User: The target is the lysozyme inhibitor LprI-like N-terminal domain-containing protein from the Telluria group.

Target sequence: MIKRLLHILMAGLVASSTLAAAQEYRCNRAGIQPELEACAADDFKKADKELNATWQALLRKEAEDKVFTAKLRTAQKAWLAFRDAELEAHFACDSDNSRVCWGSMEGMSYLMRKRDLTQQRTKMLKDMLERGHGHYQ

Starting binder: SPEELDEEEIKQIVEALESIGGLDDEEGFRKMFESAEEAGLPPSLPELEELYKFMKALKDEIELYTENEEIVDKFIAFLKEKVKEAEAEEEAAQ

Folding the sequences together gives this model.
Amino acid sequence: MIKRLLHILMAGLVASSTLAAAQEYRCNRAGIQPELEACAADDFKKADKELNATWQALLRKEAEDKVFTAKLRTAQKAWLAFRDAELEAHFACDSDNSRVCWGSMEGMSYLMRKRDLTQQRTKMLKDMLERGHGHYQ
Amino acid sequence: SPEELDEEEIKQIVEALESIGGLDDEEGFRKMFESAEEAGLPPSLPELEELYKFMKALKDEIELYTENEEIVDKFIAFLKEKVKEAEAEEEAAQ
């Protein structure tokens, strides 16, 4: 209900809404390539969910340390920019048609790489969550 | 428990907030609600309260996707005023 309400409010002022764009295929790991790409999309969504849960838990744990949480938020923004730039570099193509460089598997490979980078960041944040940053004695 | 938004949904919310509200323009937020009323979907008081709580709960995630972190606080403050207005309207109707 709340997501639908928020989308209605935002869509009333934004001409293009992509929130209703549905995935045409379901994940089947033994399936055809569009079904394998759907698996990669599902895997990334799971990794994104885990990152956000870890982020919220870390901010909640460190809420009283305003200097640390401010700097950590800056680091997380920098990491998001890094993830995007890393994906652009990894999938660089000197052609308007990416199928020239990557064929039909680019979408699946992109999502798999995005998942891996997201999981790596989650491990770093979990390390801070579990051990602290070492200076709170 | 608050619903989780994926990265695409958060980016769409940020894009809408930045295009509508501007740095110091509360009129954009007011027009957004007017557009919802024109669509026949004005939020009720309970829905406004849930939206306010939802935006507060996701503030730390939404702020990651914008250089204008103030826009999130301005929208939360605007929602708080809309809740007060809806409460006053219900009291007047009693």
């Amino acid at each position: 209900m709340i997501k639908r309400l928020l989308h209605i409010l935002m869509a009333g002022l934004v001409a293009s809404s992509t929130l209703a764009a549905a995935q045409e295929y379901r994940c089947n790991r033994a399936g055809i390539q569009p079904e394998l790409e759907a698996c990669a999309a599902d895997d990334f969504k799971k990794a994104d969910k885990e990152l956000n849960a870890t982020w919220q838990a870390l901010l909640r744990k460190e809420a009283e340390d305003k200097v640390f949480t401010a700097k950590l938020r800056t680091a997380q923004k920098a990491w998001l920019a890094f993830r995007d730039a890393e994906l652009e570099a990894h999938f660089a193509c000197d052609s308007d048609n990416s199928r020239v460089c990557w064929g039909s598997m680019e979408g699946m490979s992109y999502l798999m790489r995005k998942r891996d980078l997201t999981q790596q960041r989650t491990k770093m944040l979990k390390d801070m969550l579990e051990r602290g940053h070492g200076h709170y004695q | 428990s608050p619903e989780e938004l994926d990265e695409e949904e958060i980016k769409q919310i940020v894009e809408a907030l930045e295009s509508i509200g501007g740095l110091d323009d509360e009129e954009g937020f007011r027009k957004m609600f007017e557009s919802a009323e024109e669509a026949g979907l004005p939020p009720s008081l309970p829905e406004l309260e849930e939206l306010y709580k939802f935006m507060k709960a996701l503030k730390d995630e939404i702020e990651l996707y914008t250089e204008n972190e103030e826009i999130v606080d301005k929208f939360i403050a605007f929602l708080k005023e809309k809740v007060k207005e809806a409460e006053a309207e219900e009291e007047a109707a009693q």

Expert: All structures and binding effects here are computed predictions that only experiments could confirm.

User: What does L17K+S35Q do to the binder?

Expert: It is predicted to weaken binding, so the start remains the reference. Neither original residue touches the target consistently, and the variant cannot be placed reliably, so contacts explain little. Replacing a helical leucine with lysine might disturb the fold, but the two effects cannot be separated.

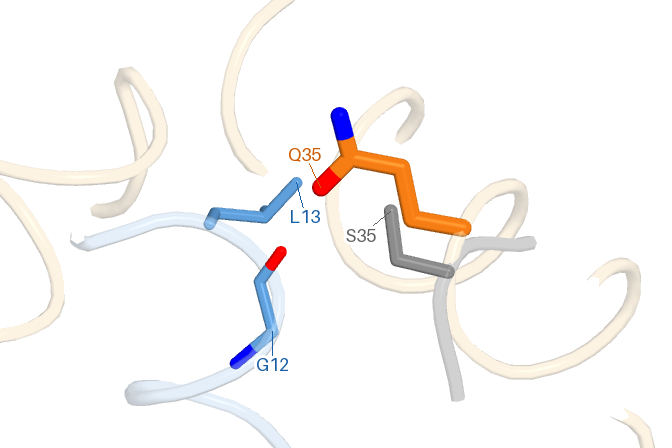
S35Q overlaid on the earlier pose near target G12 and L13, with the old side chain gray, the new one orange and target residues blue. These views use one predicted model apiece and draw its polar contacts as dashes; only those that persist from model to model count as bonds in the text.

User: What about E61S?

Expert: It is predicted to be neutral and is not kept. In binder helix 3, E61 rests against target N52, whereas serine hydrogen-bonds to N52 and Q56. Losses elsewhere, including binder E4's salt bridge to target K49, may offset those bonds.

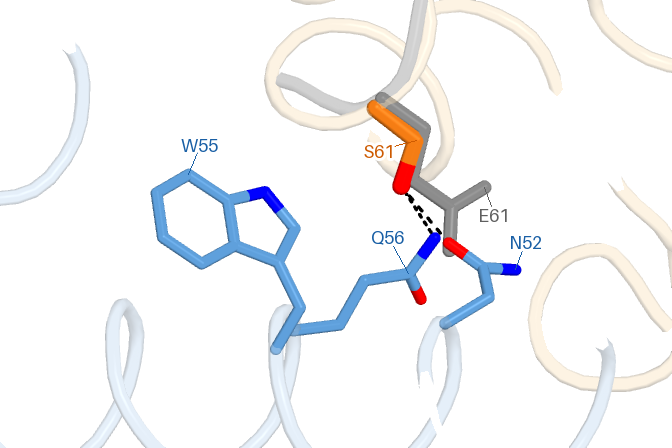
E61S with target N52, W55 and Q56.

User: And E4V+L58N?

Expert: Computed binding goes up sharply, making this the reference. In the binder's opening loop, valine gives up the salt bridge to target K49 but packs against both K49 and A53, which offer nonpolar surface. Nearby, binder L5 gains a backbone hydrogen bond to target N52, and binder D6 meets target K49. Position 58, in helix 3, only grazes target Q56 before and after. The contacts suggest a better-seated loop, though neither mutation can be credited alone.

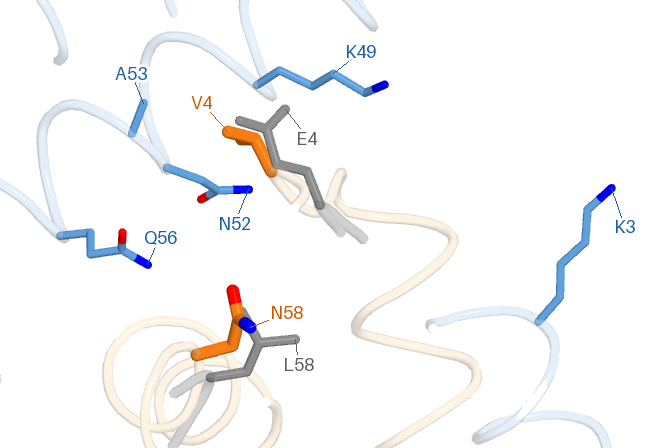
E4V+L58N with target K3, K49, N52, A53 and Q56.

User: How does E3F compare with that reference?

Expert: Computed binding is about unchanged, and the reference stays. Binder loop residue E3 lies against target I2, while phenylalanine finds no lasting partner, suggesting that this contact is dispensable.

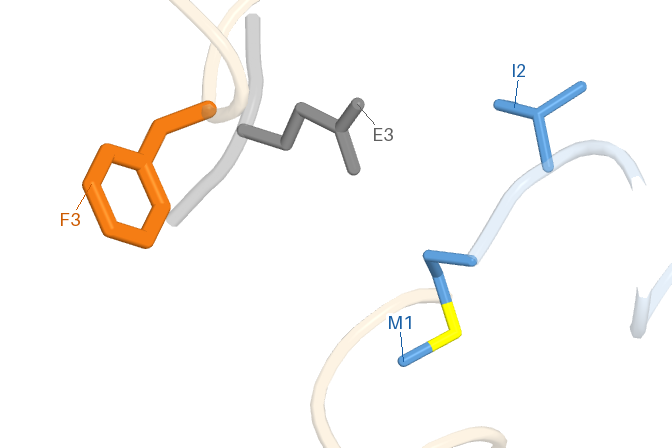
E3F beside target M1 and I2.

User: What happens with E7N?

Expert: It is predicted to diminish binding greatly. E7, in binder helix 1, forms salt bridges with target R83 and K114 and a backbone hydrogen bond with target D48, despite their like charges. The variant has no dependable placement, plausibly because uncharged asparagine cannot make those bridges.

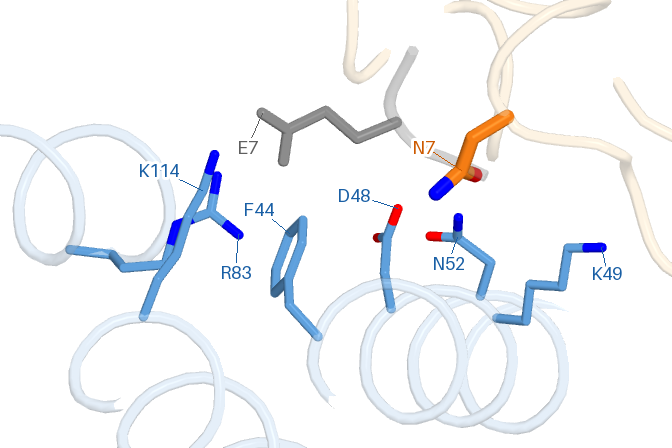
E7N overlaid on the earlier pose, near target D48, R83 and K114.

User: And E7Y?

Expert: This is predicted to be strongly deleterious too, so E7 stays. No clear binding mode emerges. Tyrosine offers bulk and a hydroxyl, which apparently cannot replace a negative charge facing target R83 and K114.

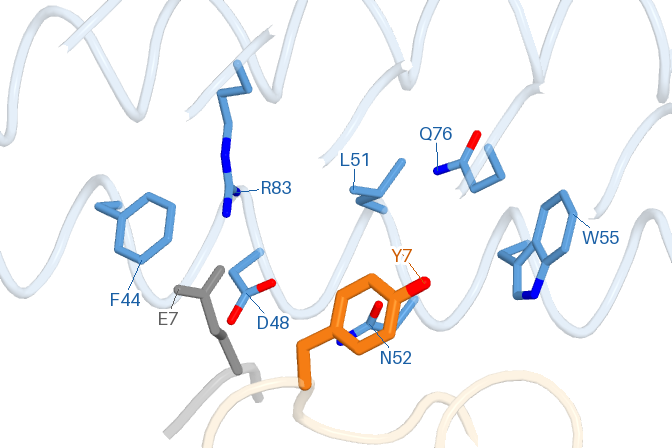
E7Y overlaid on the earlier pose, near target F44, D48, W55 and R83.

User: What does E3L do?

Expert: Computed binding goes down steeply, and the mutation is dropped. E3 touches target I2, but the leucine variant's placement is uncertain. Since phenylalanine also removes the charge and is tolerated, the contacts do not explain this result.

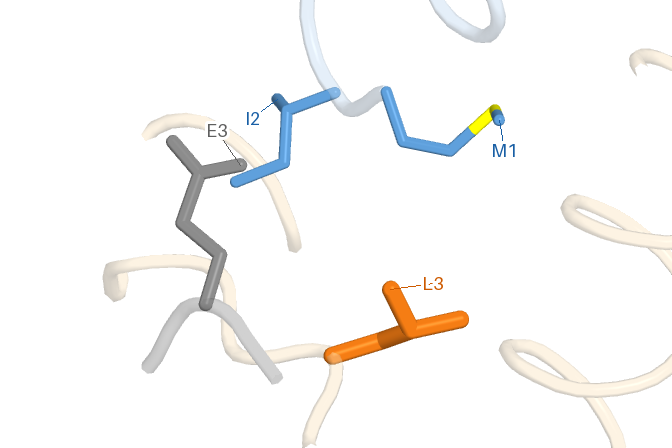
E3L overlaid on the earlier pose beside target M1 and I2.

User: How does P42V fare?

Expert: It is predicted to weaken binding severely and is not kept. This binder loop proline only brushes target R4, and the variant yields no trustworthy arrangement. Proline restricts the backbone, so its role may be to shape the loop.

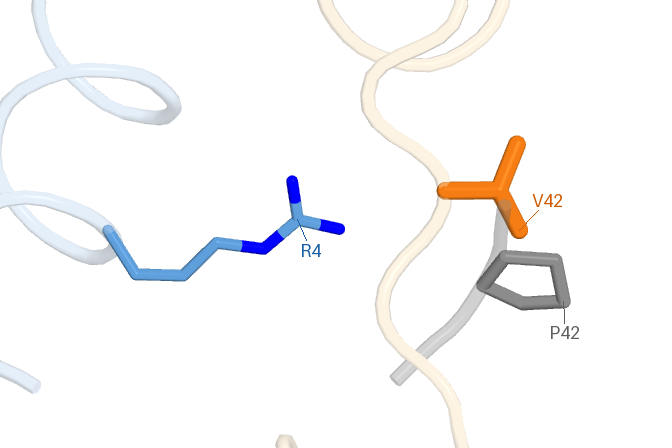
P42V near target R4.

User: What about E50H?

Expert: Predicted binding holds level, leaving the reference in place. Both side chains, in binder helix 3, lean on target M1, so that contact seems not to need a negative charge.

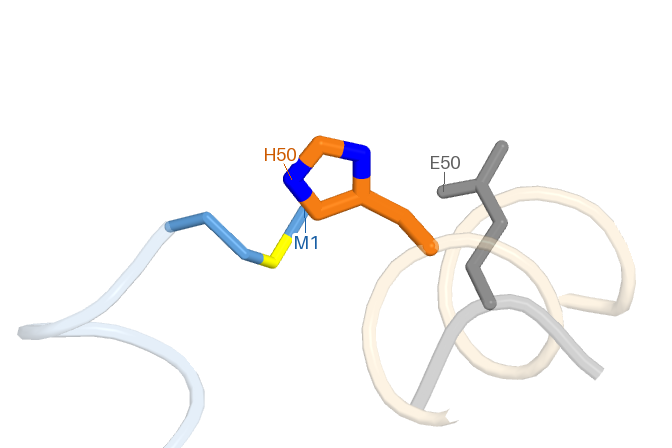
E50H beside target M1.

User: And L64K?

Expert: A large drop in computed binding rules it out. L64, in binder helix 3, nestles against target W55, Q76 and L80, while the lysine variant cannot be positioned with confidence. Burying a charge against this largely hydrophobic patch is probably costly.

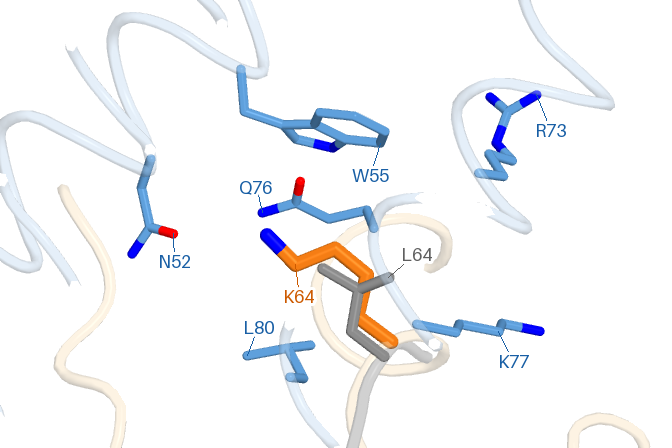
L64K among target residues including W55, Q76, K77 and L80.

User: What does E61S do on the current reference?

Expert: Here it is predicted to strengthen binding, and it joins E4V+L58N in the reference. Glutamate and serine both touch target N52 and hydrogen-bond to Q56, so the contacts leave the gain unexplained. A smaller, uncharged side chain may fit more easily, but its earlier neutral result suggests that the benefit depends on the surrounding sequence.

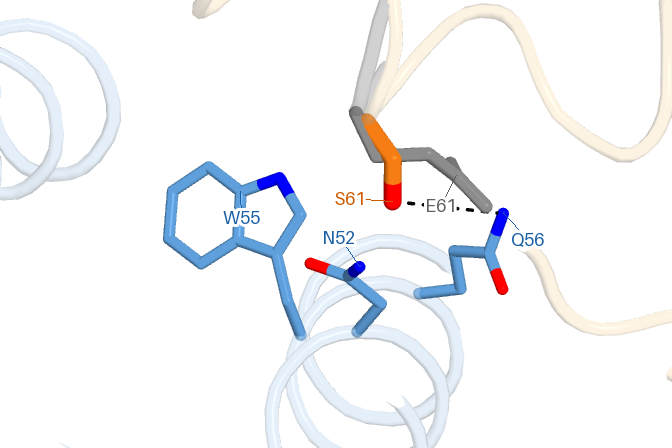
E61S beside target N52, W55 and Q56.

User: How about E9F?

Expert: Computed binding goes down, so E9 stays. In binder helix 1, glutamate contacts target I2, and phenylalanine reaches L6 as well. However, binder V4 loses target N52 and A53, and binder I13 loses target I2. The ring may gain its contact at its neighbors' expense.

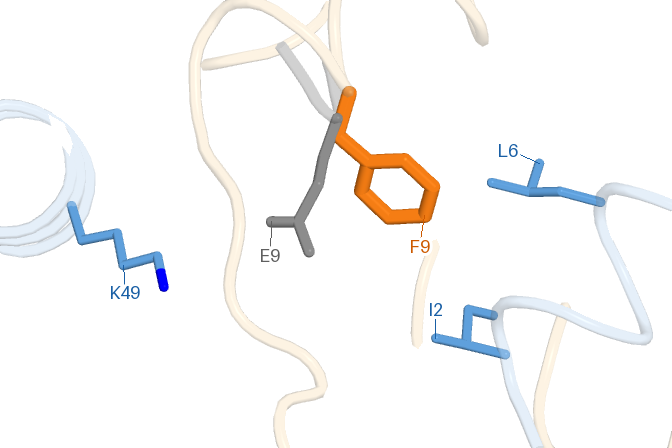
E9F with target I2, L6 and K49.

User: What does a round with A39Q show?

Expert: The mutation is predicted to be neutral and is left out. Alanine, in binder helix 2, has no persistent target contact. Glutamine reaches target A11, but that apparently adds little.

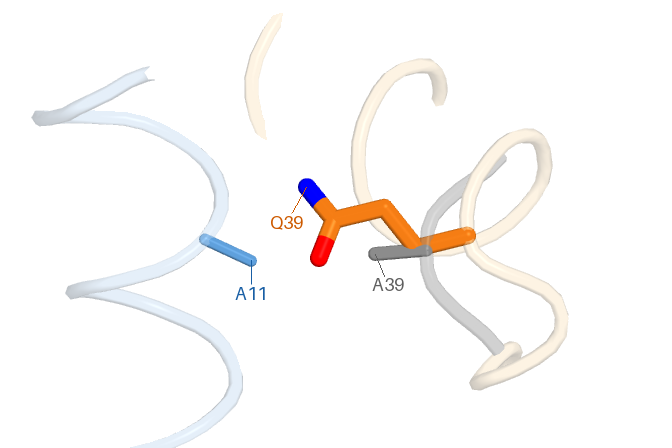
A39Q near target A11.

User: And E8D?

Expert: Computed binding hardly moves, and the reference stands. E8, in binder helix 1, forms a salt bridge with target K45, which the shorter aspartate scarcely reaches. This bridge appears expendable.

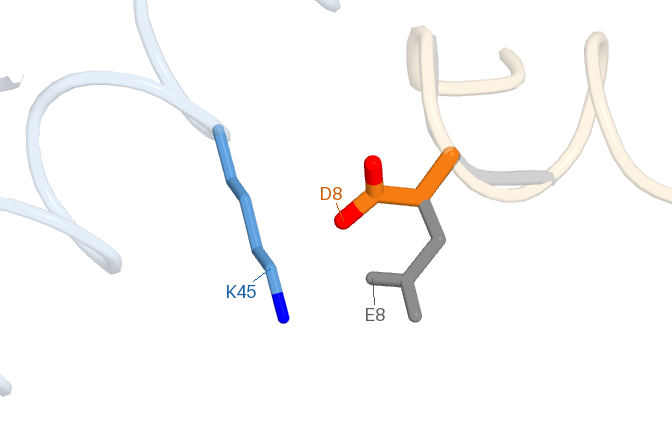
E8D beside target K45.

User: What comes of E7H+A57Y?

Expert: The pair is predicted to diminish binding and is not adopted. Histidine keeps the backbone bond to target D48, touches F44 and hydrogen-bonds to R83, but the salt bridges to R83 and K114 disappear. Position 57, in binder helix 3, keeps its backbone bond to target Q56. Lost charge would fit the other E7 variants, although A57Y may contribute.

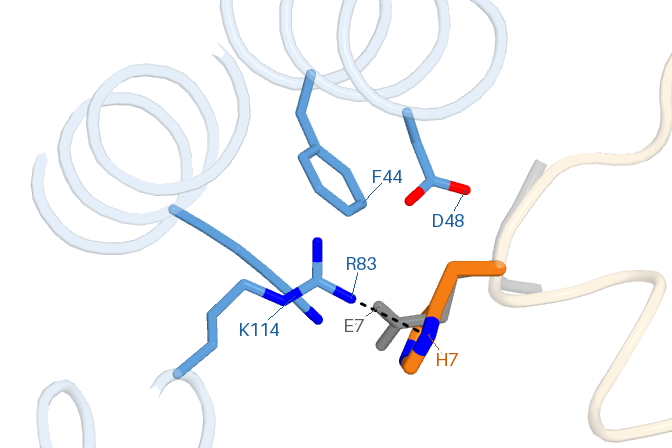
E7H with target F44, D48, R83 and K114.

User: What about F54I?

Expert: It is predicted to boost binding and enters the reference. In binder helix 3, phenylalanine contacts target M1, I2 and L5, while isoleucine touches only I2. The surrounding packing shifts: binder I13 moves from target I2 and L5 to L6, binder E9 also gains L6, and binder E3 meets target I2, though binder I20 loses target L9. The smaller hydrophobic side chain may let the target's N-terminal helix settle more favorably.

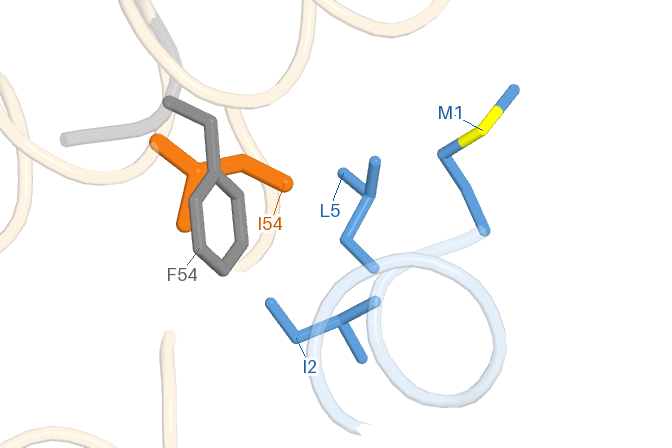
F54I with target M1, I2 and L5.

User: How does Q12L+N58L fare?

Expert: It is predicted to be highly deleterious, so the reference holds. In binder helix 1, position 12 loses its packing against target L6. Position 58 trades a hydrogen bond to target Q56, present in this reference, for a glancing contact with I2. The binder shifts, and contacts elsewhere with target A53, L6 and I8 are lost. Either mutation, or both, could be responsible.

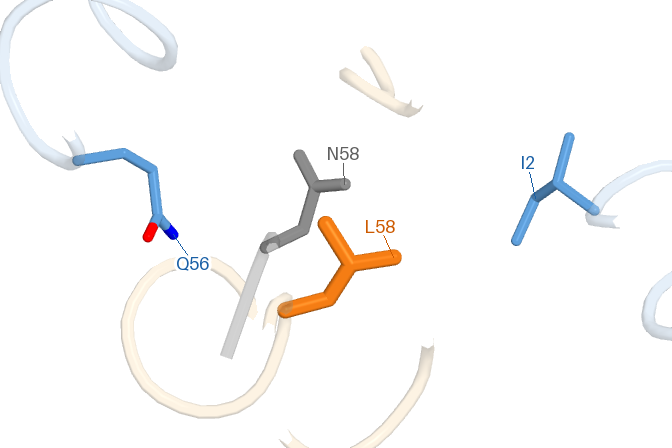
N58L with target I2 and Q56.

User: And E15A?

Expert: Predicted binding is essentially the same, and the mutation is not carried forward. E15, in binder helix 1, merely skims target M10 and L13, and alanine makes no stable contact, so there seems little to lose.

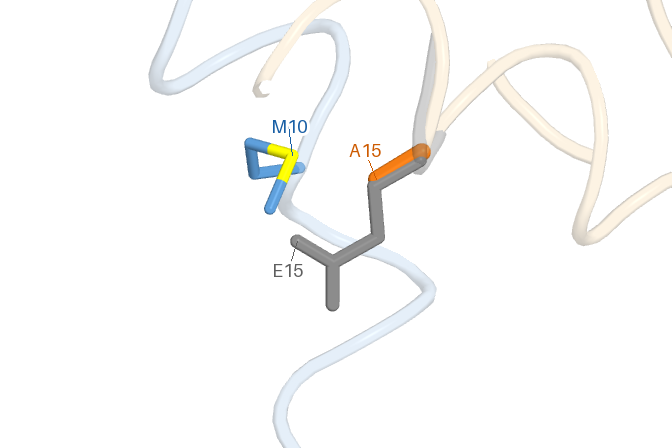
E15A near target M10.

User: Which design is best overall, and what does this target want?

Expert: The best carries E4V+F54I+L58N+E61S, with a confidently modelled interface and far stronger predicted binding than the start.

Its sequence: SPEVLDEEEIKQIVEALESIGGLDDEEGFRKMFESAEEAGLPPSLPELEELYKIMKANKDSIELYTENEEIVDKFIAFLKEKVKEAEAEEEAAQ

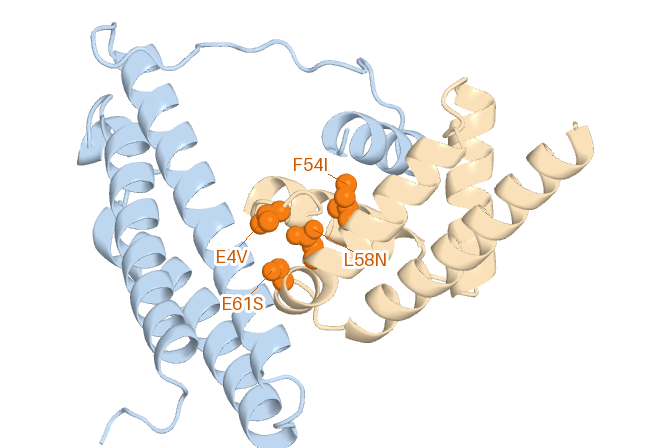
The final complex, with the target pale blue, the binder pale orange and side chains that differ from the start as orange spheres.

The predictions favor two anchors on the binder: glutamate at 7, pairing with target R83 and K114, and hydrophobic leucine at 64, against target W55, Q76 and L80. Around them, they favor isoleucine over phenylalanine at 54, beside target I2. They also favor valine at 4 against target K49, N52 and A53 together with asparagine at 58 and, on that background, serine at 61, both hydrogen-bonding to target Q56.

They argue against replacing binder E7, putting lysine at 64, and introducing P42V, E3L or E9F, as well as the pairs L17K+S35Q and Q12L+N58L. Binder positions 8, 15, 39 and 50 tolerate the substitutions tried, and an added contact alone does not reliably raise computed binding.